# Minibinder replacements against a PIN domain-containing protein

The target is a PIN domain-containing protein from the Terrabacteria group.

Target sequence, possibly a single domain: MRLAVDANVLIAELPRVRGRKLVKNPGLNLFIAAKAWEEAVYELPGKIDRIIRQSGMSSADGKAFLEACLALVLERVEIVEQSSYLNWREQALLRIPRDPGDWPTVALALSQDMAIWTNDQDFFGCGLPVWTTETLLAFLESNLLSDTP

Starting binder: SVDEVYDMVEEVLKDMEEAAGGDTEENKEAFEEAYEVVEGMFFVAELRGVLGEEVQKELISLLEEKADDFKDTGDLKLFLEEFSEEFNKILNR

Co-folded model of the target and the binder:
């Protein structure tokens, strides 16, 4: 399954066990628009710092946490350069009128005929398949031979 | 150390209980904040080699199970009692 990953879903889910399970799942081929990746890299440290401060863990722990998350993305997610989706910008803007800042993710998905992984309702009705974290987890669990407890 | 992980998690859970007012919405918000923190602590402890990969997986599974129970019951006190009991058993093997 080929998915364009929304920056906000990556920021929210990558620190979570469920998010890392999805990113590691070999049934998913994950892509992120370079612009969306820049946003995720910018925001993710602050997300992790909040977790670390509330736990009393050290700044070194926060750095290790962040490094593990970034390493996983670089291993498992293809970062797609703007030149590959830029000519879809005008169409993408029409498809997501309530959140035009997310046009790079929509343009990427249009350019390569992909579904979108997002928890944001603003993507609903864009004319592409949309998967939330919950619906992805449910779909992948239903399609695997189970050796879960 | 394992003892440090135990103490830090118990402090987060104590803070969650103090932040909860007994109101369902406040308890849910306090729970969600604490859940993310505890889950992150287990991950970091595994990264640092304080917890083995299998122990970390068991602790995450316990957390998920008790969180699902909490979503059904809304009973924060029951969550604290059951999670703390099983958490301690896992760490003392």
């Amino acid at each position: 399954m080929r998915l364009a990953v929304d920056a906000n879903v990556l920021i929210a889910e990558l620190p979570r066990v469920r998010g890392r399970k999805l990113v590691k799942n070999p049934g998913l081929n994950l892509f992120i628009a370079a612009k969306a990746w820049e946003e995720a890299v910018y925001e993710l440290p602050g997300k992790i710092d909040r977790i670390i401060r509330q736990s009393g863990m050290s700044s070194a722990d926060g750095k290790a946490f962040l490094e593990a998350c970034l390493a996983l993305v670089l291993e498992r997610v293809e970062i797609v350069e703007q030149s590959s989706y830029l000519n879809w910008r005008e169409q993408a803007l029409l498809r997501i009128p309530r959140d035009p800042g997310d046009w790079p993710t929509v343009a990427l998905a249009l350019s390569q005929d992909m579904a979108i992984w997002t928890n944001d309702q603003d993507f609903f009705g864009c004319g592409l398949p949309v998967w939330t974290t919950e619906t992805l987890l449910a779909f992948l669990e239903s399609n695997l031979l189970s050796d879960t407890p | 150390s394992v003892d440090e992980v135990y103490d830090m998690v118990e402090e987060v859970l104590k803070d969650m209980e103090e932040a909860a007012g007994g109101d369902t919405e406040e308890n849910k918000e306090a729970f969600e904040e604490a859940y993310e923190v505890v889950e992150g602590m287990f991950f970091v402890a595994e990264l640092r080699g304080v917890l083995g990969e299998e122990v970390q997986k068991e602790l995450i599974s316990l957390l998920e199970e008790k969180a699902d129970d909490f979503k059904d019951t809304g009973d924060l006190k029951l969550f604290l009692e059951e999670f703390s009991e099983e958490f301690n058993k896992i760490l003392n093997r």

All structures here are computed, and every effect on binding is a prediction drawn from them rather than a measurement.

## Variant 1: M8Q, E39L and L47E

Together, M8Q, E39L and L47E appear highly detrimental to predicted binding, so the starting design remains the incumbent. In that design, binder M8 rests against target M57, binder L47 against target A68, and binder E39 against target R16 and V17, forming a salt bridge to the arginine.

The variant cannot be placed reliably on the target. Removing a paired charge while making hydrophobic contact residues polar is a plausible cause, but no single replacement can be blamed.

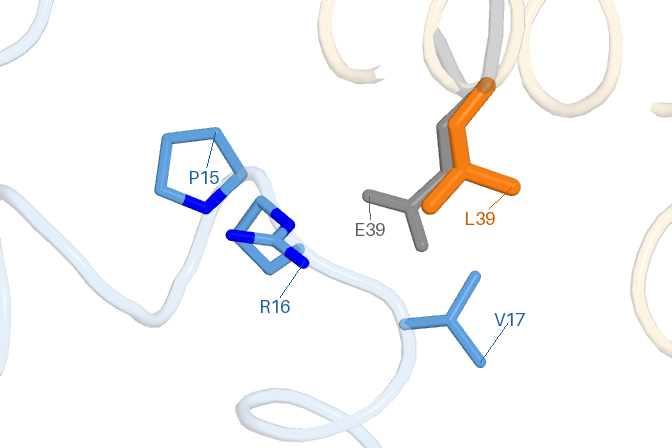
E39L, laid onto the earlier design's pose, with the old side chain gray, the new one orange, and target P15, R16 and V17 blue. Dashes in these pictures mark polar contacts in a single prediction; some don't hold up in repeat predictions, and the text doesn't count them.

## Variant 2: M41I

When M41I is modeled, the complex is greatly stabilized, and this variant becomes the incumbent. On binder helix 2, isoleucine meets target S55 and M57 just as methionine does, while binder E39 stops packing against target R16. A branched, less flexible side chain may fit well in this background, though the contacts do not explain so large a gain.

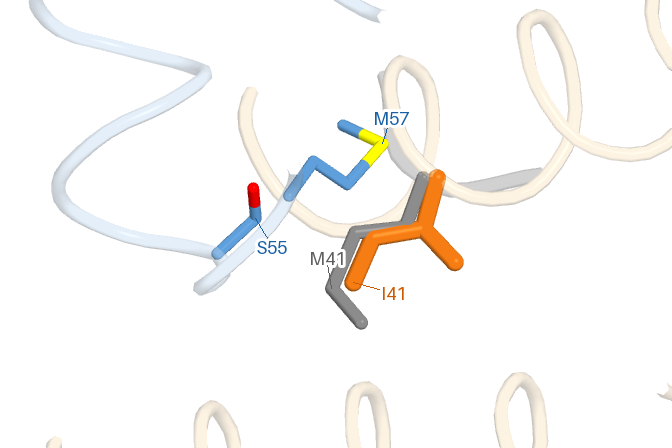
M41I beside target S55 and M57.

## Variant 3: M8A and K77E

With M8A and K77E, predicted binding weakens, and neither is kept. Shortening the binder's helix 1 methionine gives up its contact with target M57 and leaves an alanine that only grazes target S55. Binder position 77, on helix 4, has no persistent target contact with either charge, which points to the lost packing as the likelier cause.

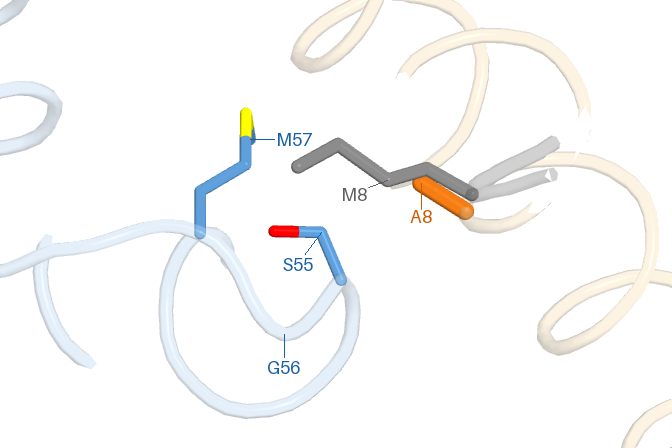
M8A beside target S55, G56 and M57.

## Variant 4: M8A

M8A alone appears detrimental to modeled binding, and the incumbent stands. The contact with target M57 again disappears, so this replacement is enough to cause a decline without K77E. In this background, the binder probably benefits from a side chain long enough to reach the target's methionine.

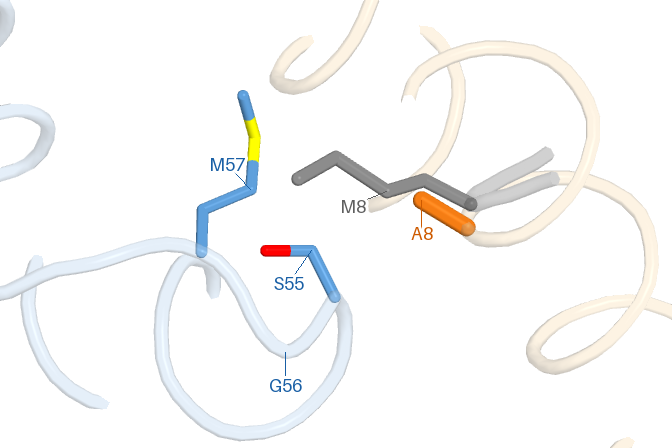
M8A as a single replacement, with target S55, G56 and M57.

## Variant 5: A34V and K77E

When A34V and K77E are modeled, the complex is stabilized, and both join M41I in the incumbent. Neither position contacts the target consistently before or after, but the interface shifts elsewhere. Binder Y6 now meets target V17, binder D7 forms a salt bridge with target K21, and binder E39 regains its packing against target R16. Meanwhile, binder M8, E36 and V44 lose their packing against target M57, R16 and F65, respectively.

The larger valine may adjust how helix 2 sits within the binder, although its effect cannot be separated from that of the charge reversal.

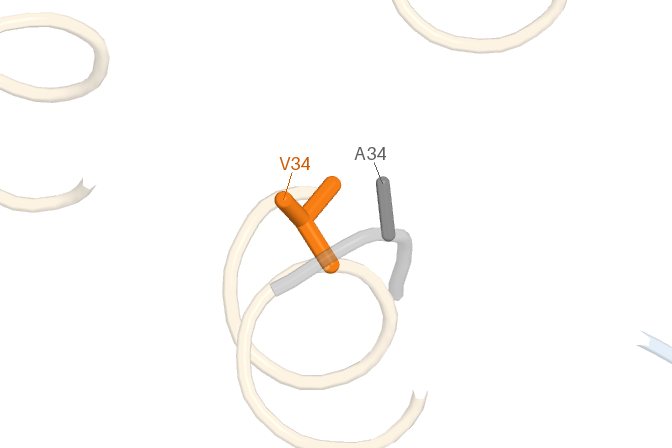
A34V, with no target residue near enough to draw.

## Variant 6: G40A

With G40A, predicted binding holds steady, and the incumbent keeps its glycine. This helix 2 residue only brushes target I51 and F65, whereas alanine's methyl group settles against the F65 ring. There seems to be room for a small side chain, but filling it brings no clear benefit.

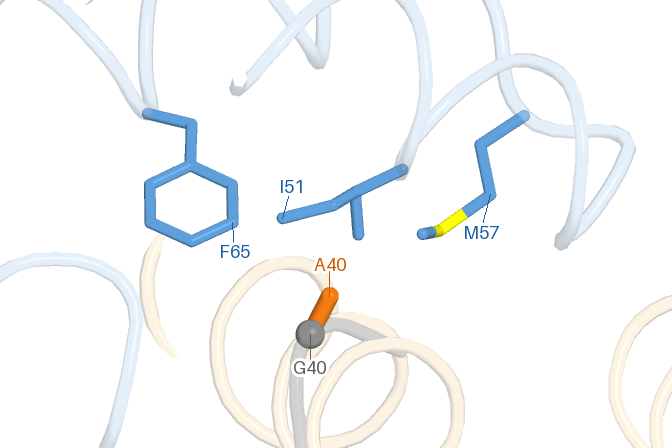
G40A among target I51, M57 and F65.

## Variant 7: Y35H, I41M and L91I

The combination of Y35H, I41M and L91I appears beneficial to predicted binding, and all three enter the incumbent. Binder H35 preserves the tyrosine's packing against target R16 and adds a hydrogen bond, which an unprotonated histidine nitrogen can accept from arginine. Binder position 41 still lies against target S55 and M57, and binder position 91, on helix 4, still only skims that methionine.

The hydrogen bond is an attractive explanation, but Y35H is not tested alone. Nor does the result show that undoing M41I helps, since the other replacements could be offsetting a cost.

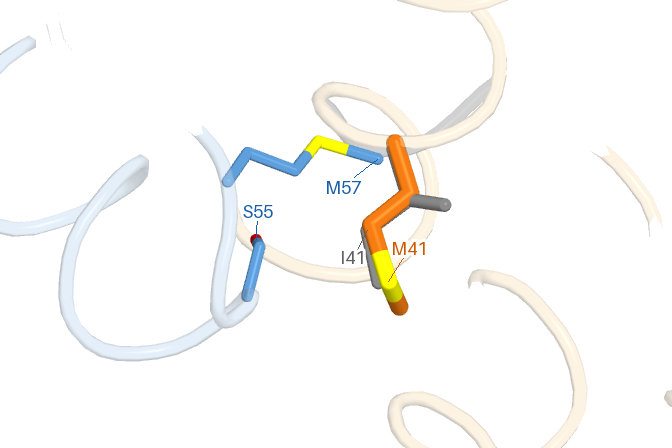
I41M beside target S55 and M57.

## Variant 8: F43R

When F43R is modeled, the stability of the complex is essentially unaffected, so the incumbent stays. Binder F43, on helix 2, lies against target R20, F65 and A68. Arginine keeps the R20 and F65 contacts but brings its positive charge close to that of R20.

Elsewhere, binder E10 gains packing with target V17 and a salt bridge to target K21, while binder E39 loses its packing against target R16. These gains and losses may roughly cancel.

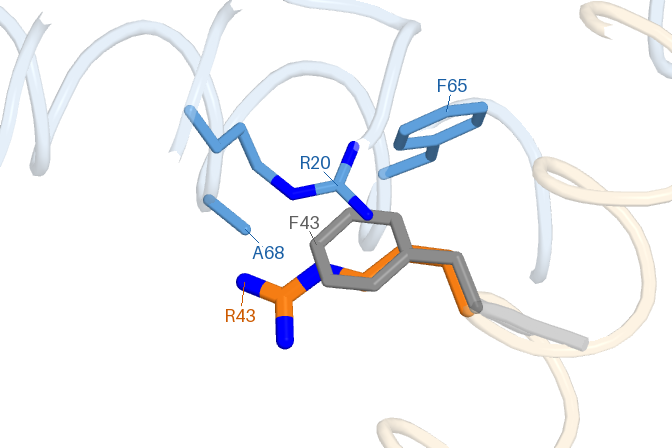
F43R with target R20, F65 and A68.

## Variant 9: E33R

With E33R, expected binding stays about level, and the replacement is not carried forward. Binder E33, on helix 2, both touches and hydrogen-bonds to target Q54; arginine retains only the packing. Neither the bond nor the negative charge seems essential beside this neutral amide.

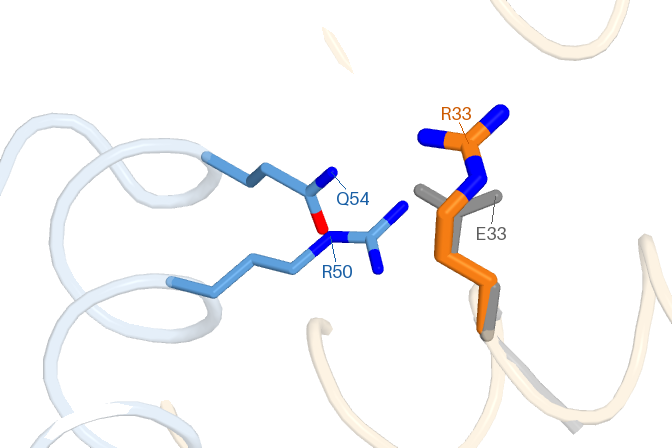
E33R near target R50 and Q54.

## Variant 10: D7W, E33Q and F87L

Together, D7W, E33Q and F87L appear inconsequential for predicted binding, leaving the incumbent in place. Binder W7 gives up the salt bridge to target K21 and finds no lasting contact. Binder Q33 touches target Q54 without the hydrogen bond, and the smaller binder L87, on helix 4, hardly reaches target M57, which the phenylalanine packs against. These interactions may be peripheral, given how little their combined loss matters.

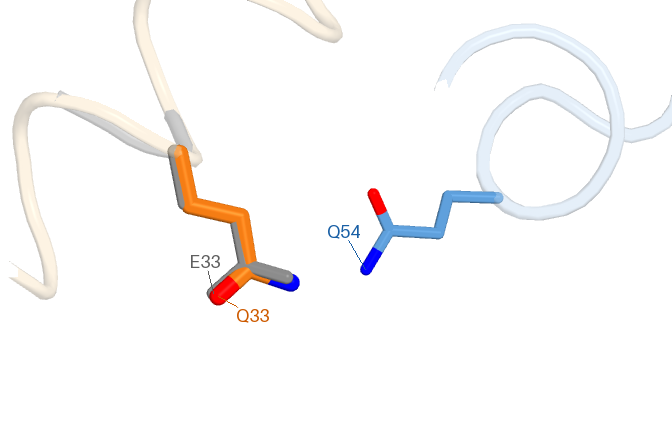
E33Q beside target Q54.

## Variant 11: E33P

When E33P is modeled, the complex is about as stable as before, and the incumbent is retained. Proline loses both the hydrogen bond and the packing with target Q54. That even this often helix-disrupting residue is tolerated suggests that binder position 33 contributes little.

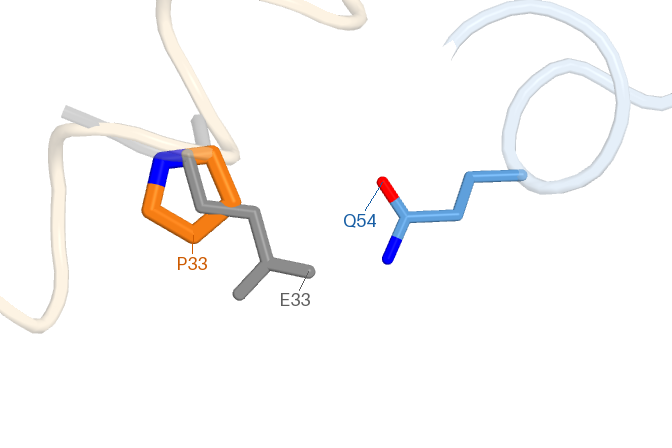
E33P with target Q54.

## Variant 12: F43K

With F43K, predicted binding holds steady, and the incumbent keeps phenylalanine. Like arginine, lysine packs against target R20 and F65, loses target A68, and puts a like charge near R20. Its aliphatic stem may partly stand in for the ring.

Binder E39 loses both its packing and its salt bridge with target R16, and binder S84 no longer packs against target S55. Binder E10 again engages target V17 and K21, perhaps compensating.

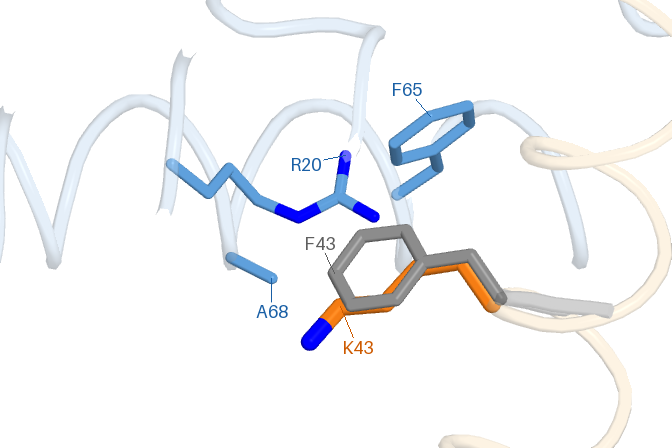
F43K with target R20, F65 and A68.

## Variant 13: E39Y and M41F

The pairing of E39Y and M41F appears severely detrimental to modeled binding and is dropped. In the incumbent, binder E39 packs against target R16 and V17, pairs with the arginine's charge and hydrogen-bonds to the valine's backbone. Binder M41 sits against target S55 and M57.

No dependable bound arrangement emerges for the variant. Losing the carboxylate, crowding the interface with rigid rings, or both could be responsible. The salt bridge alone is unlikely to be the whole story, because the F43K variant tolerates its loss.

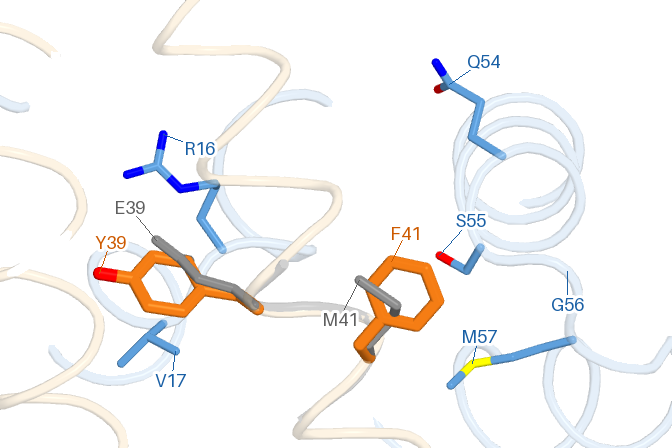
E39Y and M41F, laid onto the earlier design's pose, with target R16, V17, Q54, S55, G56 and M57.

## Variant 14: E33T, E36Y and F43K

When E33T, E36Y and F43K are modeled, the stability of the complex hardly changes, and none is adopted. Binder E36, on helix 2, forms a salt bridge with target K47 and touches target I51. Tyrosine spreads across target A12, P15, R16, K47 and I51, hydrogen-bonding to K47 and the A12 backbone.

Binder T33 only grazes target Q54, and binder K43 again sits near the like charge of target R20. Binder E10 picks up target V17 and K21, while binder E39 and S84 lose packing with target R16 and S55, respectively. The tyrosine's broader footprint may simply balance what is given up.

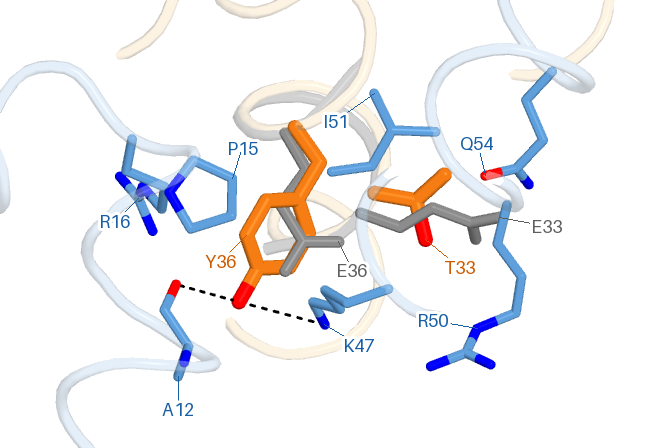
E36Y and E33T with target A12, P15, R16, K47, R50, I51 and Q54.

## Variant 15: Y6W

With Y6W, predicted binding is largely unchanged, and the incumbent stands. Either aromatic side chain on binder helix 1 rests against target V17, while the variant loses the contact between binder L47 and target F65. Tyrosine probably already covers the small valine adequately.

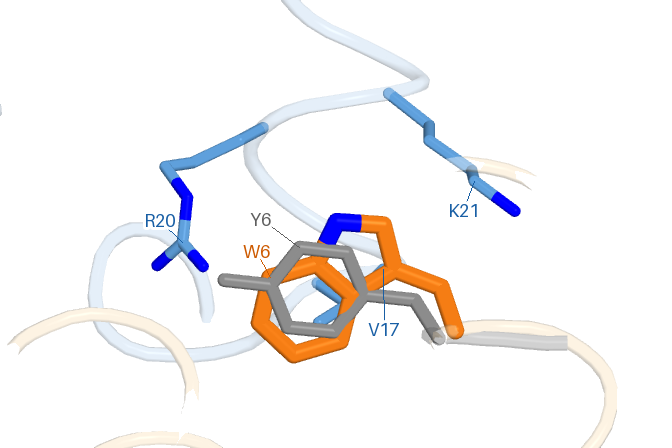
Y6W near target V17, R20 and K21.

## What the target wants from a binder

The best design overall is variant 7, which is predicted to bind far better than the start. It carries A34V, Y35H, K77E and L91I, with position 41 back at methionine.

Final binder: SVDEVYDMVEEVLKDMEEAAGGDTEENKEAFEEVHEVVEGMFFVAELRGVLGEEVQKELISLLEEKADDFKDTGDLELFLEEFSEEFNKIINR

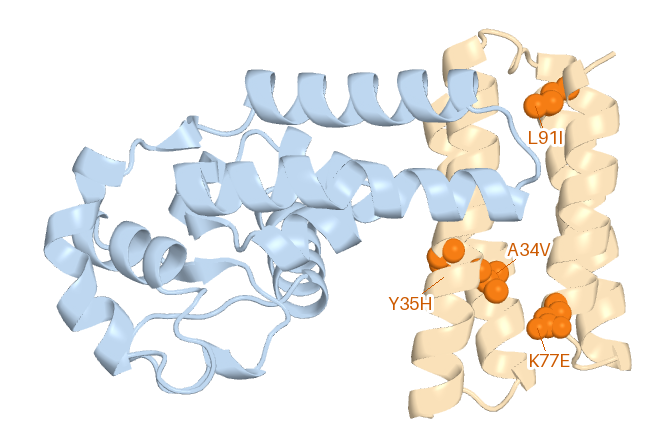
The final complex, with the target pale blue, the binder pale orange, and the side chains that differ from the start as orange spheres.

The predictions favor an interface built on binder helix 2. Its nonpolar residues V37, M41, F43, V44 and L47 cover the target surface around S55, M57, F65 and A68. Methionine and isoleucine each appear at binder position 41 in improved designs, and position 43 also tolerates long basic side chains.

Around that patch, the favored design matches charges: binder E39 with target R16, binder E36 with target K47, and binder R48 with target D61. Binder H35 adds a hydrogen-bonding ring beside target R16. It is supported only as part of a combination, as are binder V34, E77 and I91, and the roles of binder V37, V44 and R48 rest on contacts alone.

The predictions argue against trimming binder M8 while it reaches target M57. They argue most strongly against combinations that replace binder E39 while making positions 8 and 47 polar or position 41 aromatic. Varying binder position 33, or adding bulk at 6 or 40, offers no clear expected gain.